# Side-chain replacements in a minibinder against a TonB-dependent receptor

Target, a TonB-dependent receptor from Campylobacterales: MKSKPKTNICVIYYNKFDDSFVKSVPIENCTLNDIENVLLNVYPDEKHIQLDENGNEYLSGAYDITPEINKILFEKFGIKIDIENFSCQLEEEYE

Starting minibinder, 85 residues: MLSEQRKAVEEVLKSDRPIVVSVNDEVGGKIFRYRVVLLEGFVFVSIYLGGRLKDQLLFAKDSKPEEELAELIESRTEEVLKKYQ

Structure prediction before any mutation:
């Protein structure tokens, strides 16, 4: 069984006007299970974590950080995400 | 026509080293960007539309034939196109 490389769940910031990439900020101590629970609060009817052929879990999409998701992320991880000035998404990134 | 993403997949699967290949293909009048990465024996495929990541796939390098991987990427691209029409 092969294990996938280490990854982080990250907040990706894009410029709101031209969608250009601004920065990627990893969420410390955040697991895929944590993000699944966050996403199920907003998207309860979808499967967000997929399995590869070796049983490795991965986040198969990129998810807009809505005000509701932002609130949950603040409550769970203490992070403040500037969704007013940037378009922000949750993504899984390898190191 | 998805010939560029197939070339990217072929290039990545032939590599003995970590590699990143980015290409564009036009599907349904839209420009999709594909970022295909080999790292630590795994292939990561990222599918972008309008500068934003829309989908991501993860496979062990040896787990799928090249043609099957290319067809899966095409299928996932069609799902993105349908969702964001």
């Amino acid at each position: 069984m092969k294990s996938k490389p280490k990854t982080n769940i990250c907040v990706i910031y894009y410029n709101k006007f031209d969608d250009s990439f601004v920065k990627s900020v990893p969420i410390e101590n955040c697991t895929l299970n944590d993000i699944e629970n966050v996403l199920l609060n907003v998207y309860p009817d979808e499967k967000h974590i997929q399995l590869d052929e070796n049983g490795n879990e991965y986040l198969s999409g990129a998810y807009d950080i809505t005000p509701e998701i932002n609130k949950i992320l603040f409550e769970k991880f203490g992070i403040k995400i500037d969704i007013e000035n940037f378009s922000c998404q949750l993504e899984e990134e390898y190191e | 026509m998805l010939s560029e993403q197939r070339k990217a997949v072929e290039e990545v699967l032939k590599s003995d080293r970590p590699i990143v290949v980015s290409v564009n293909d036009e599907v349904g009048g839209k420009i999709f960007r594909y970022r295909v990465v080999l790292l630590e024996g795994f292939v990561f495929v990222s599918i972008y539309l309008g500068g934003r990541l829309k989908d991501q796939l993860l496979f062990a390098k040896d787990s799928k034939p090249e043609e099957e991987l290319a067809e899966l990427i095409e299928s996932r691209t069609e799902e993105v196109l349908k969702k964001y029409q």

The target site combines strands, which carry Tyr14, Tyr58, Tyr94 and the acidic Asp52, Glu91 and Glu92, with loops that include Lys2 through Pro5, Glu53, Asn54 and Ser60 through Ala62. All structures and binding outcomes here are computed, not measured.

Each variant is made from the best design so far, called the parent, and replacements are always in the binder. The first parent is the starting design, which cannot be placed reliably on the target.

## Variant 1

Computationally, the binder carrying Arg52 to Asn and Leu53 to His binds less favorably than the parent. Strand 4 gives up a positive charge and an aliphatic side chain, but neither design docks convincingly, so contacts cannot explain the decline.

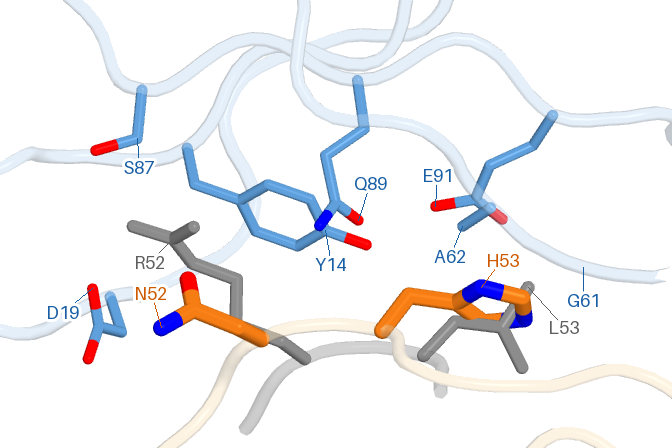
Arg52 to Asn and Leu53 to His, with old side chains gray, new ones orange and target residues, including Tyr14, Asp19 and Glu91, blue. The close-ups each come from a single predicted structure, whose polar contacts are dashed; the text counts only contacts that most of the models share.

## Variant 2

In the model, Leu39 to Met with Gly50 to Lys leaves the binder about as sticky toward the target as the parent. Position 39 in strand 2 stays hydrophobic, and loop position 50 gains a charge. The binding mode remains uncertain, and neither replacement is kept.

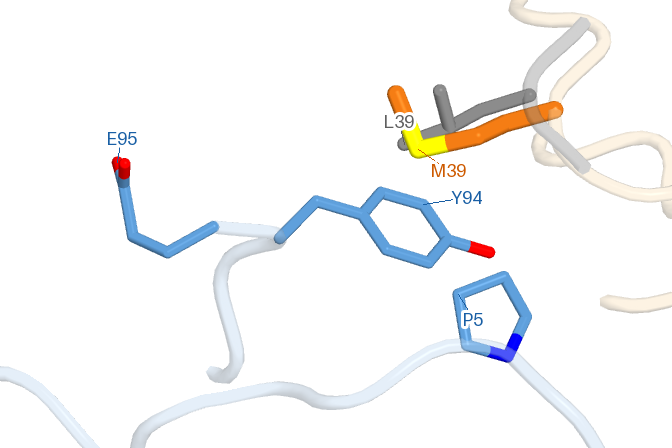
Leu39 to Met, with target Pro5, Tyr94 and Glu95.

## Variant 3

Predicted affinity after Phe44 to Met and Arg52 to Leu stands below that of the parent. Strand 3 trades a ring for a flexible chain and strand 4 loses a charge, with no dependable interface to show which matters.

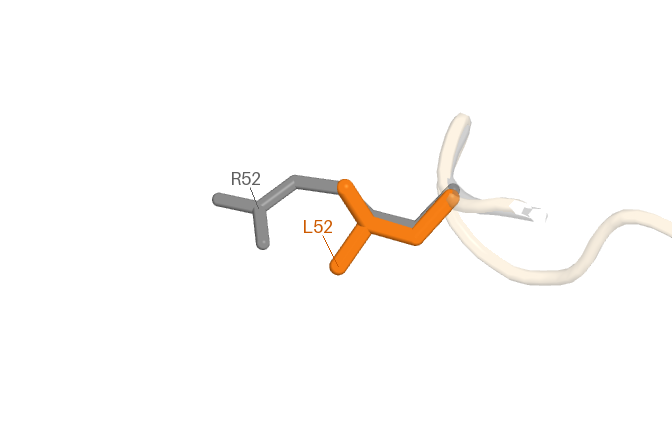
Arg52 to Leu, with the parent overlaid on the new pose and no target residue near enough to draw.

## Variant 4

The affinity prediction for Glu40 to Val with Leu58 to Val is a decline from the parent. A loop loses an acid and a strand 4 side chain shortens. Placement on the target is still unresolved, leaving the cause open.

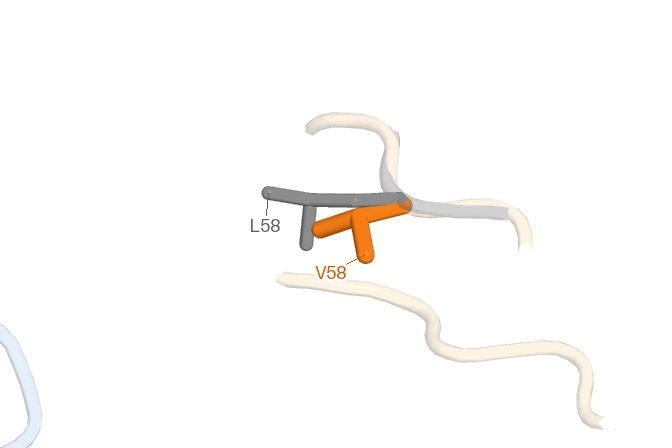
Leu58 to Val, with the parent superimposed on the new pose and no target residue in drawing range.

## Variant 5

Replacing both Arg35 and Phe42 with Trp is predicted to make the binder bind worse. Bulky indoles on strands 2 and 3 add aromatic surface without producing a well-defined complex.

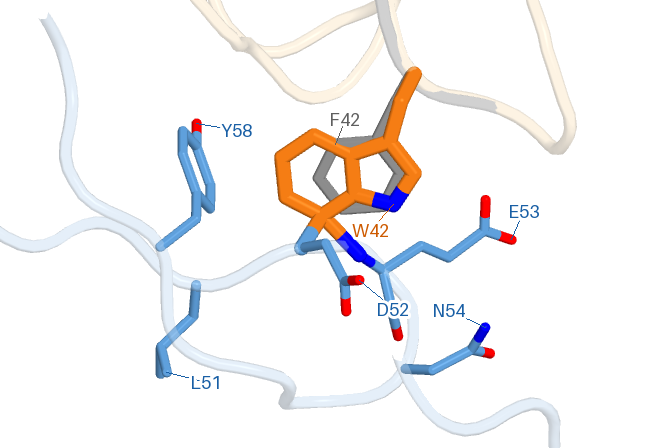
Phe42 to Trp, with the parent overlaid on the new pose, beside target Asp52, Glu53, Asn54 and Tyr58.

## Variant 6

Phe42 to Val with Leu58 to Phe may render the binder less potent at binding than the parent, according to the prediction. Strand 3 loses a ring and strand 4 gains one, but the docking is too uncertain to interpret.

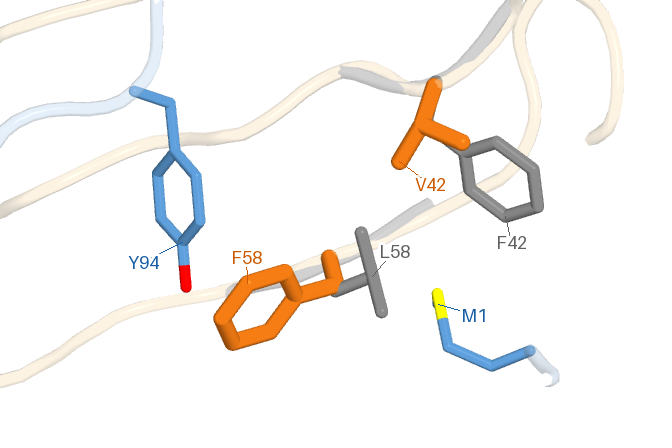
Phe42 to Val and Leu58 to Phe, with the parent overlaid on the new pose, beside target Met1 and Tyr94.

## Variant 7

Computationally, the binder carrying Phe42 to Trp and Leu53 to Met compares unfavorably with the parent. Both strand positions stay hydrophobic while changing shape, and no trustworthy contacts account for the result.

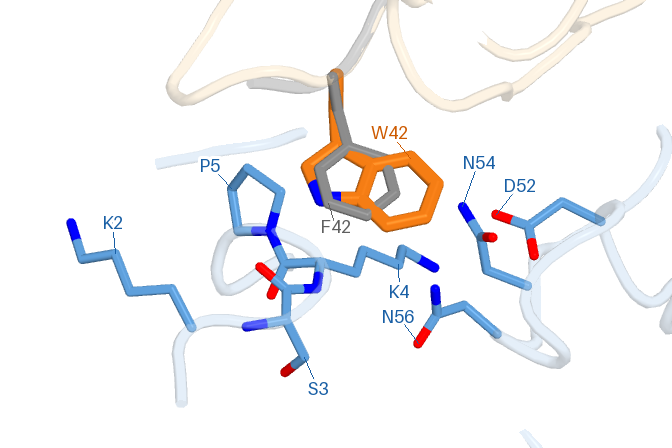
Phe42 to Trp, with target Lys2 through Pro5, Asp52, Asn54 and Asn56.

## Variant 8

In the model, Ser46 to Glu renders the binder less sticky than the parent. A small hydroxyl side chain on strand 3 becomes a longer acid. Without a settled pose, the reason for the penalty is unknown.

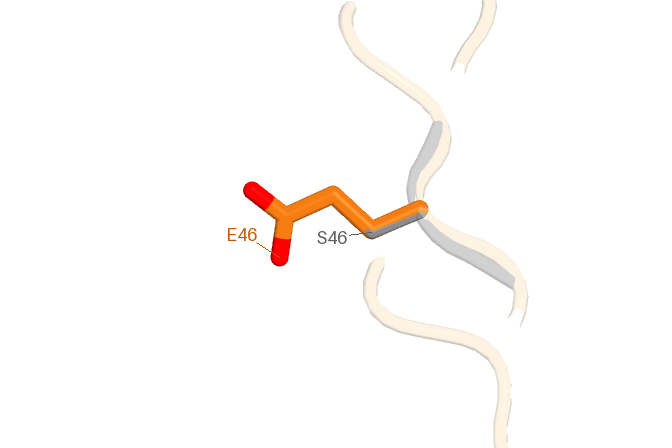
Ser46 to Glu, with the parent superimposed on the new pose and no target residue near enough to show.

## Variant 9

Predicted affinity after Leu53 to Pro stands below the parent's. Proline lacks a backbone amide hydrogen and may distort strand 4, an inference from general chemistry since the complex remains ill-defined.

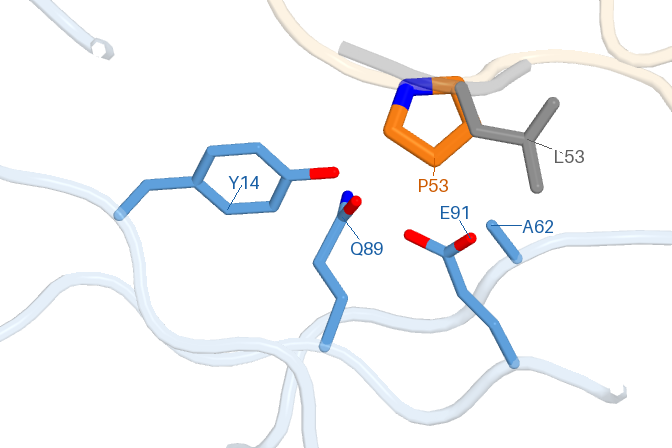
Leu53 to Pro, with target Tyr14, Ala62, Gln89 and Glu91.

## Variant 10

The affinity prediction for Leu58 to Trp shows little departure from the parent. The larger side chain on strand 4 does not settle the binder onto the target, and it is not carried forward.

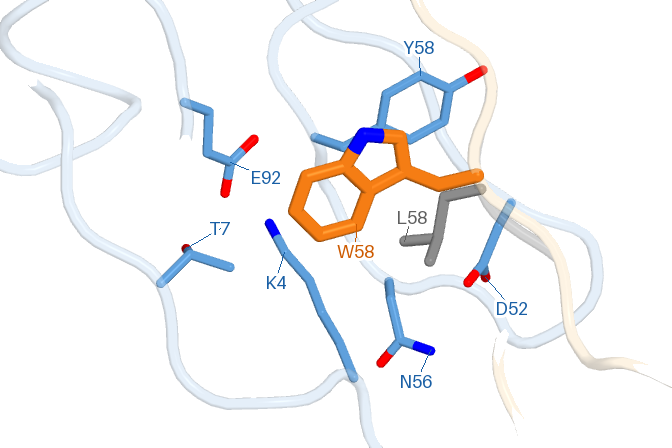
Leu58 to Trp, with target residues including Lys4, Asp52 and Tyr58.

## Variant 11

Gly41 to Arg with Phe42 to Ile is predicted to make binding worse. Losing glycine could strain the loop leading into strand 3, but no reliable pose supports that reading. The starting design remains the parent.

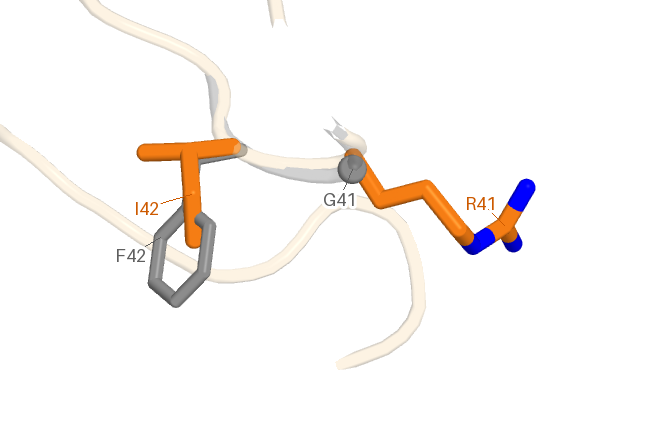
Gly41 to Arg and Phe42 to Ile, with the parent overlaid on the new pose and no target residue in drawing range.

## Variant 12

Leu39 to Ile with Phe44 to Val may render the binder far more potent at binding than the parent, according to the prediction. A credible interface now appears: binder Ile39 on strand 2 rests against target Pro5, and binder Val44 on strand 3 meets target Tyr94.

Both new side chains are beta-branched, which favors strands, and offer compact nonpolar surfaces to the target's rings. Removing the bulky phenylalanine may also allow a closer approach, though neither replacement can be credited alone. This variant becomes the parent.

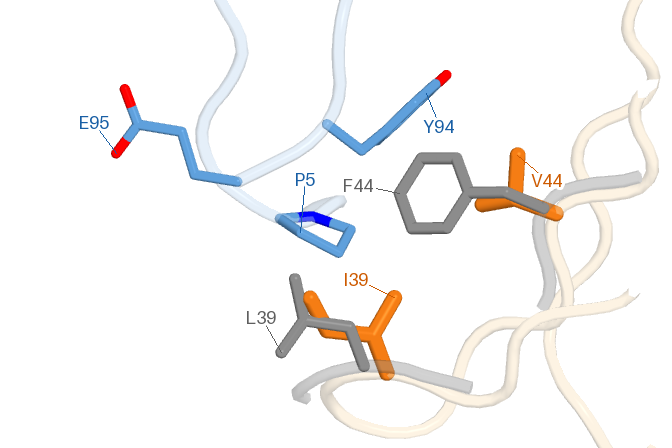
Leu39 to Ile and Phe44 to Val, with target Pro5, Tyr94 and Glu95.

## Variant 13

Computationally, the binder carrying Ala60 to Asp binds more favorably than the parent. On strand 4, alanine only grazes target Asn54. Aspartate hydrogen-bonds to that residue, lies against target Lys2 in a salt bridge, and adds a backbone hydrogen bond to target Glu53.

The short carboxylate probably helps by engaging an amine and an amide that a methyl group cannot satisfy. Asp60 is carried forward.

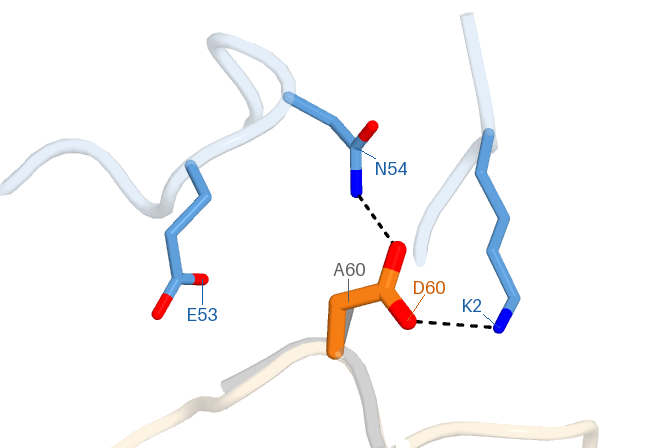
Ala60 to Asp, with target Lys2, Glu53 and Asn54.

## Variant 14

In the model, Phe42 to Ile with Ser63 to Asn renders the binder far less sticky than the parent. Binder Phe42 spans target Lys2, Ser3, Lys4 and Pro5, whereas isoleucine reaches only Lys2 and Pro5. Nearby, binder Glu40 leaves target Pro5 and binder Gly41 loses its backbone hydrogen bond to target Lys2. In the binder's loop, Asn63 keeps serine's contacts with target Glu53.

Gains elsewhere, including a salt bridge from binder Asp62 to target Lys2, do not compensate. Losing the broad ring is the likelier cause, although it is not tested alone. The parent stays.

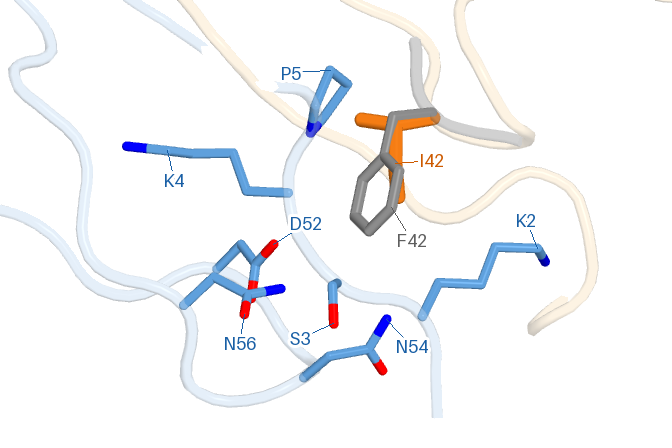
Phe42 to Ile, with target residues including Lys2, Ser3, Lys4 and Pro5.

## Variant 15

Predicted affinity after Leu53 to Lys and Arg76 to Pro stands far below the parent's. Binder Lys53 retains leucine's packing against target Ala62 and Glu91 and adds a salt bridge to the latter. In helix 2, Arg76 only brushes target Ser60, and proline makes no lasting contact. Target Glu53 loses its packing with binder Ser63 and its salt bridge with binder Lys64.

Proline may disrupt the helix enough to outweigh the added charge pairing, but the replacements cannot be separated. Both are dropped.

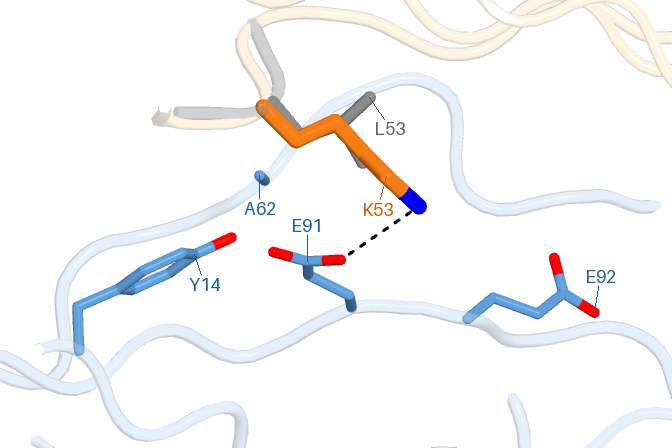
Leu53 to Lys, with target Tyr14, Ala62, Glu91 and Glu92.

## Variant 16

The affinity prediction for Leu58 to Tyr is a steep decline from the parent. Leucine nestles among target Lys4, Asp52, Tyr58 and Tyr94, while tyrosine keeps only Lys4 and Tyr58. Target Tyr94 also switches from binder Val44 and Gln56 to binder Val37 and Ile39.

The rigid, polar-tipped ring seems to fit this space poorly and rearrange the packing. Size alone may not be the reason, since tryptophan is neutral in variant 10, albeit in a parent without a defined interface. Leu58 stays.

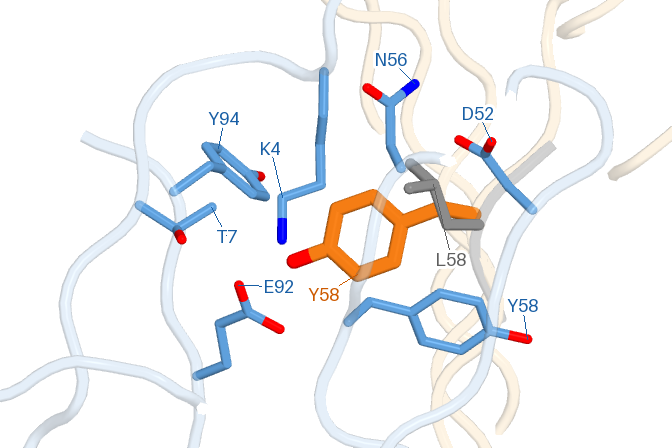
Leu58 to Tyr, with target residues including Lys4, Asp52, Tyr58 and Tyr94.

## Variant 17

Asp16 to Glu with Ser46 to Glu is predicted to make the binder bind better. Neither loop position 16 nor strand 3 position 46 holds a persistent target contact, before or after. Elsewhere, binder Asp55 and Gln56 gain packing against target Ser60, and Gln56 hydrogen-bonds to the backbone of target Glu92 while leaving target Tyr94. Binder Arg52 loses packing against target Asp19, and binder Lys64 loses its salt bridge to target Glu53.

The benefit appears indirect, perhaps a repositioning of strand 4. Ser46 to Glu alone is unfavorable in variant 8, but that parent differs, so credit remains unassigned. Both replacements are kept.

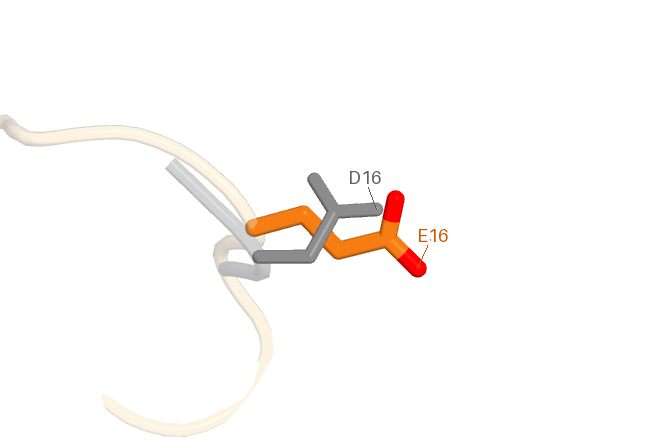
Asp16 to Glu, with no target residue near enough to draw.

## What this target wants from a binder

The best design overall is variant 17: MLSEQRKAVEEVLKSERPIVVSVNDEVGGKIFRYRVVLIEGFVVVEIYLGGRLKDQLLFDKDSKPEEELAELIESRTEEVLKKYQ

It carries Asp16 to Glu, Leu39 to Ile, Phe44 to Val, Ser46 to Glu and Ala60 to Asp, and is predicted to bind far better than the start.

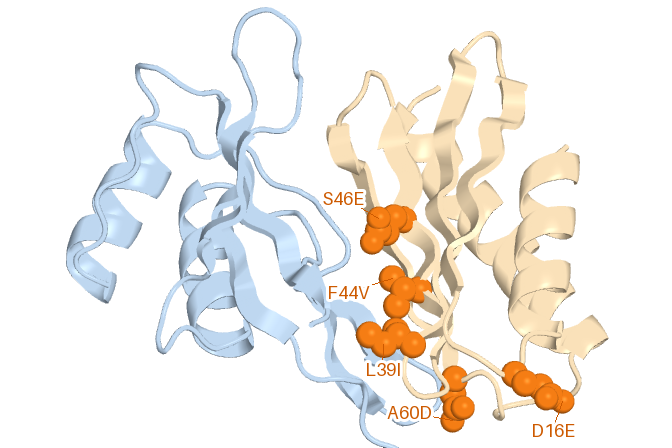
The final complex, with the target pale blue, the binder pale orange and side chains that differ from the start as orange spheres.

The predictions favor a binder whose strand 4 pairs with the target backbone, binder Lys54 with target Ala62 and binder Gln56 with target Ser60. Nonpolar side chains support this pairing: leucine at 53 and 58, compact branched residues at 39 and 44 against target Pro5 and Tyr94, and phenylalanine at 42 across target Lys2 through Pro5.

Polar contacts complete the modeled interface. A short acid is favored at 60, facing target Lys2 and Asn54. Binder Asp62 also pairs with target Lys2, binder Ser63 hydrogen-bonds to target Glu53, and binder Arg52 meets target Tyr14 and Ser87 while forming a salt bridge with target Asp19.

The predictions disfavor tyrosine at 58 and, in the starting design, proline at 53. Less directly, paired replacements argue against proline in helix 2 and against giving up Phe42 or Arg52. An added salt bridge does not ensure better predicted binding when the surrounding packing is lost.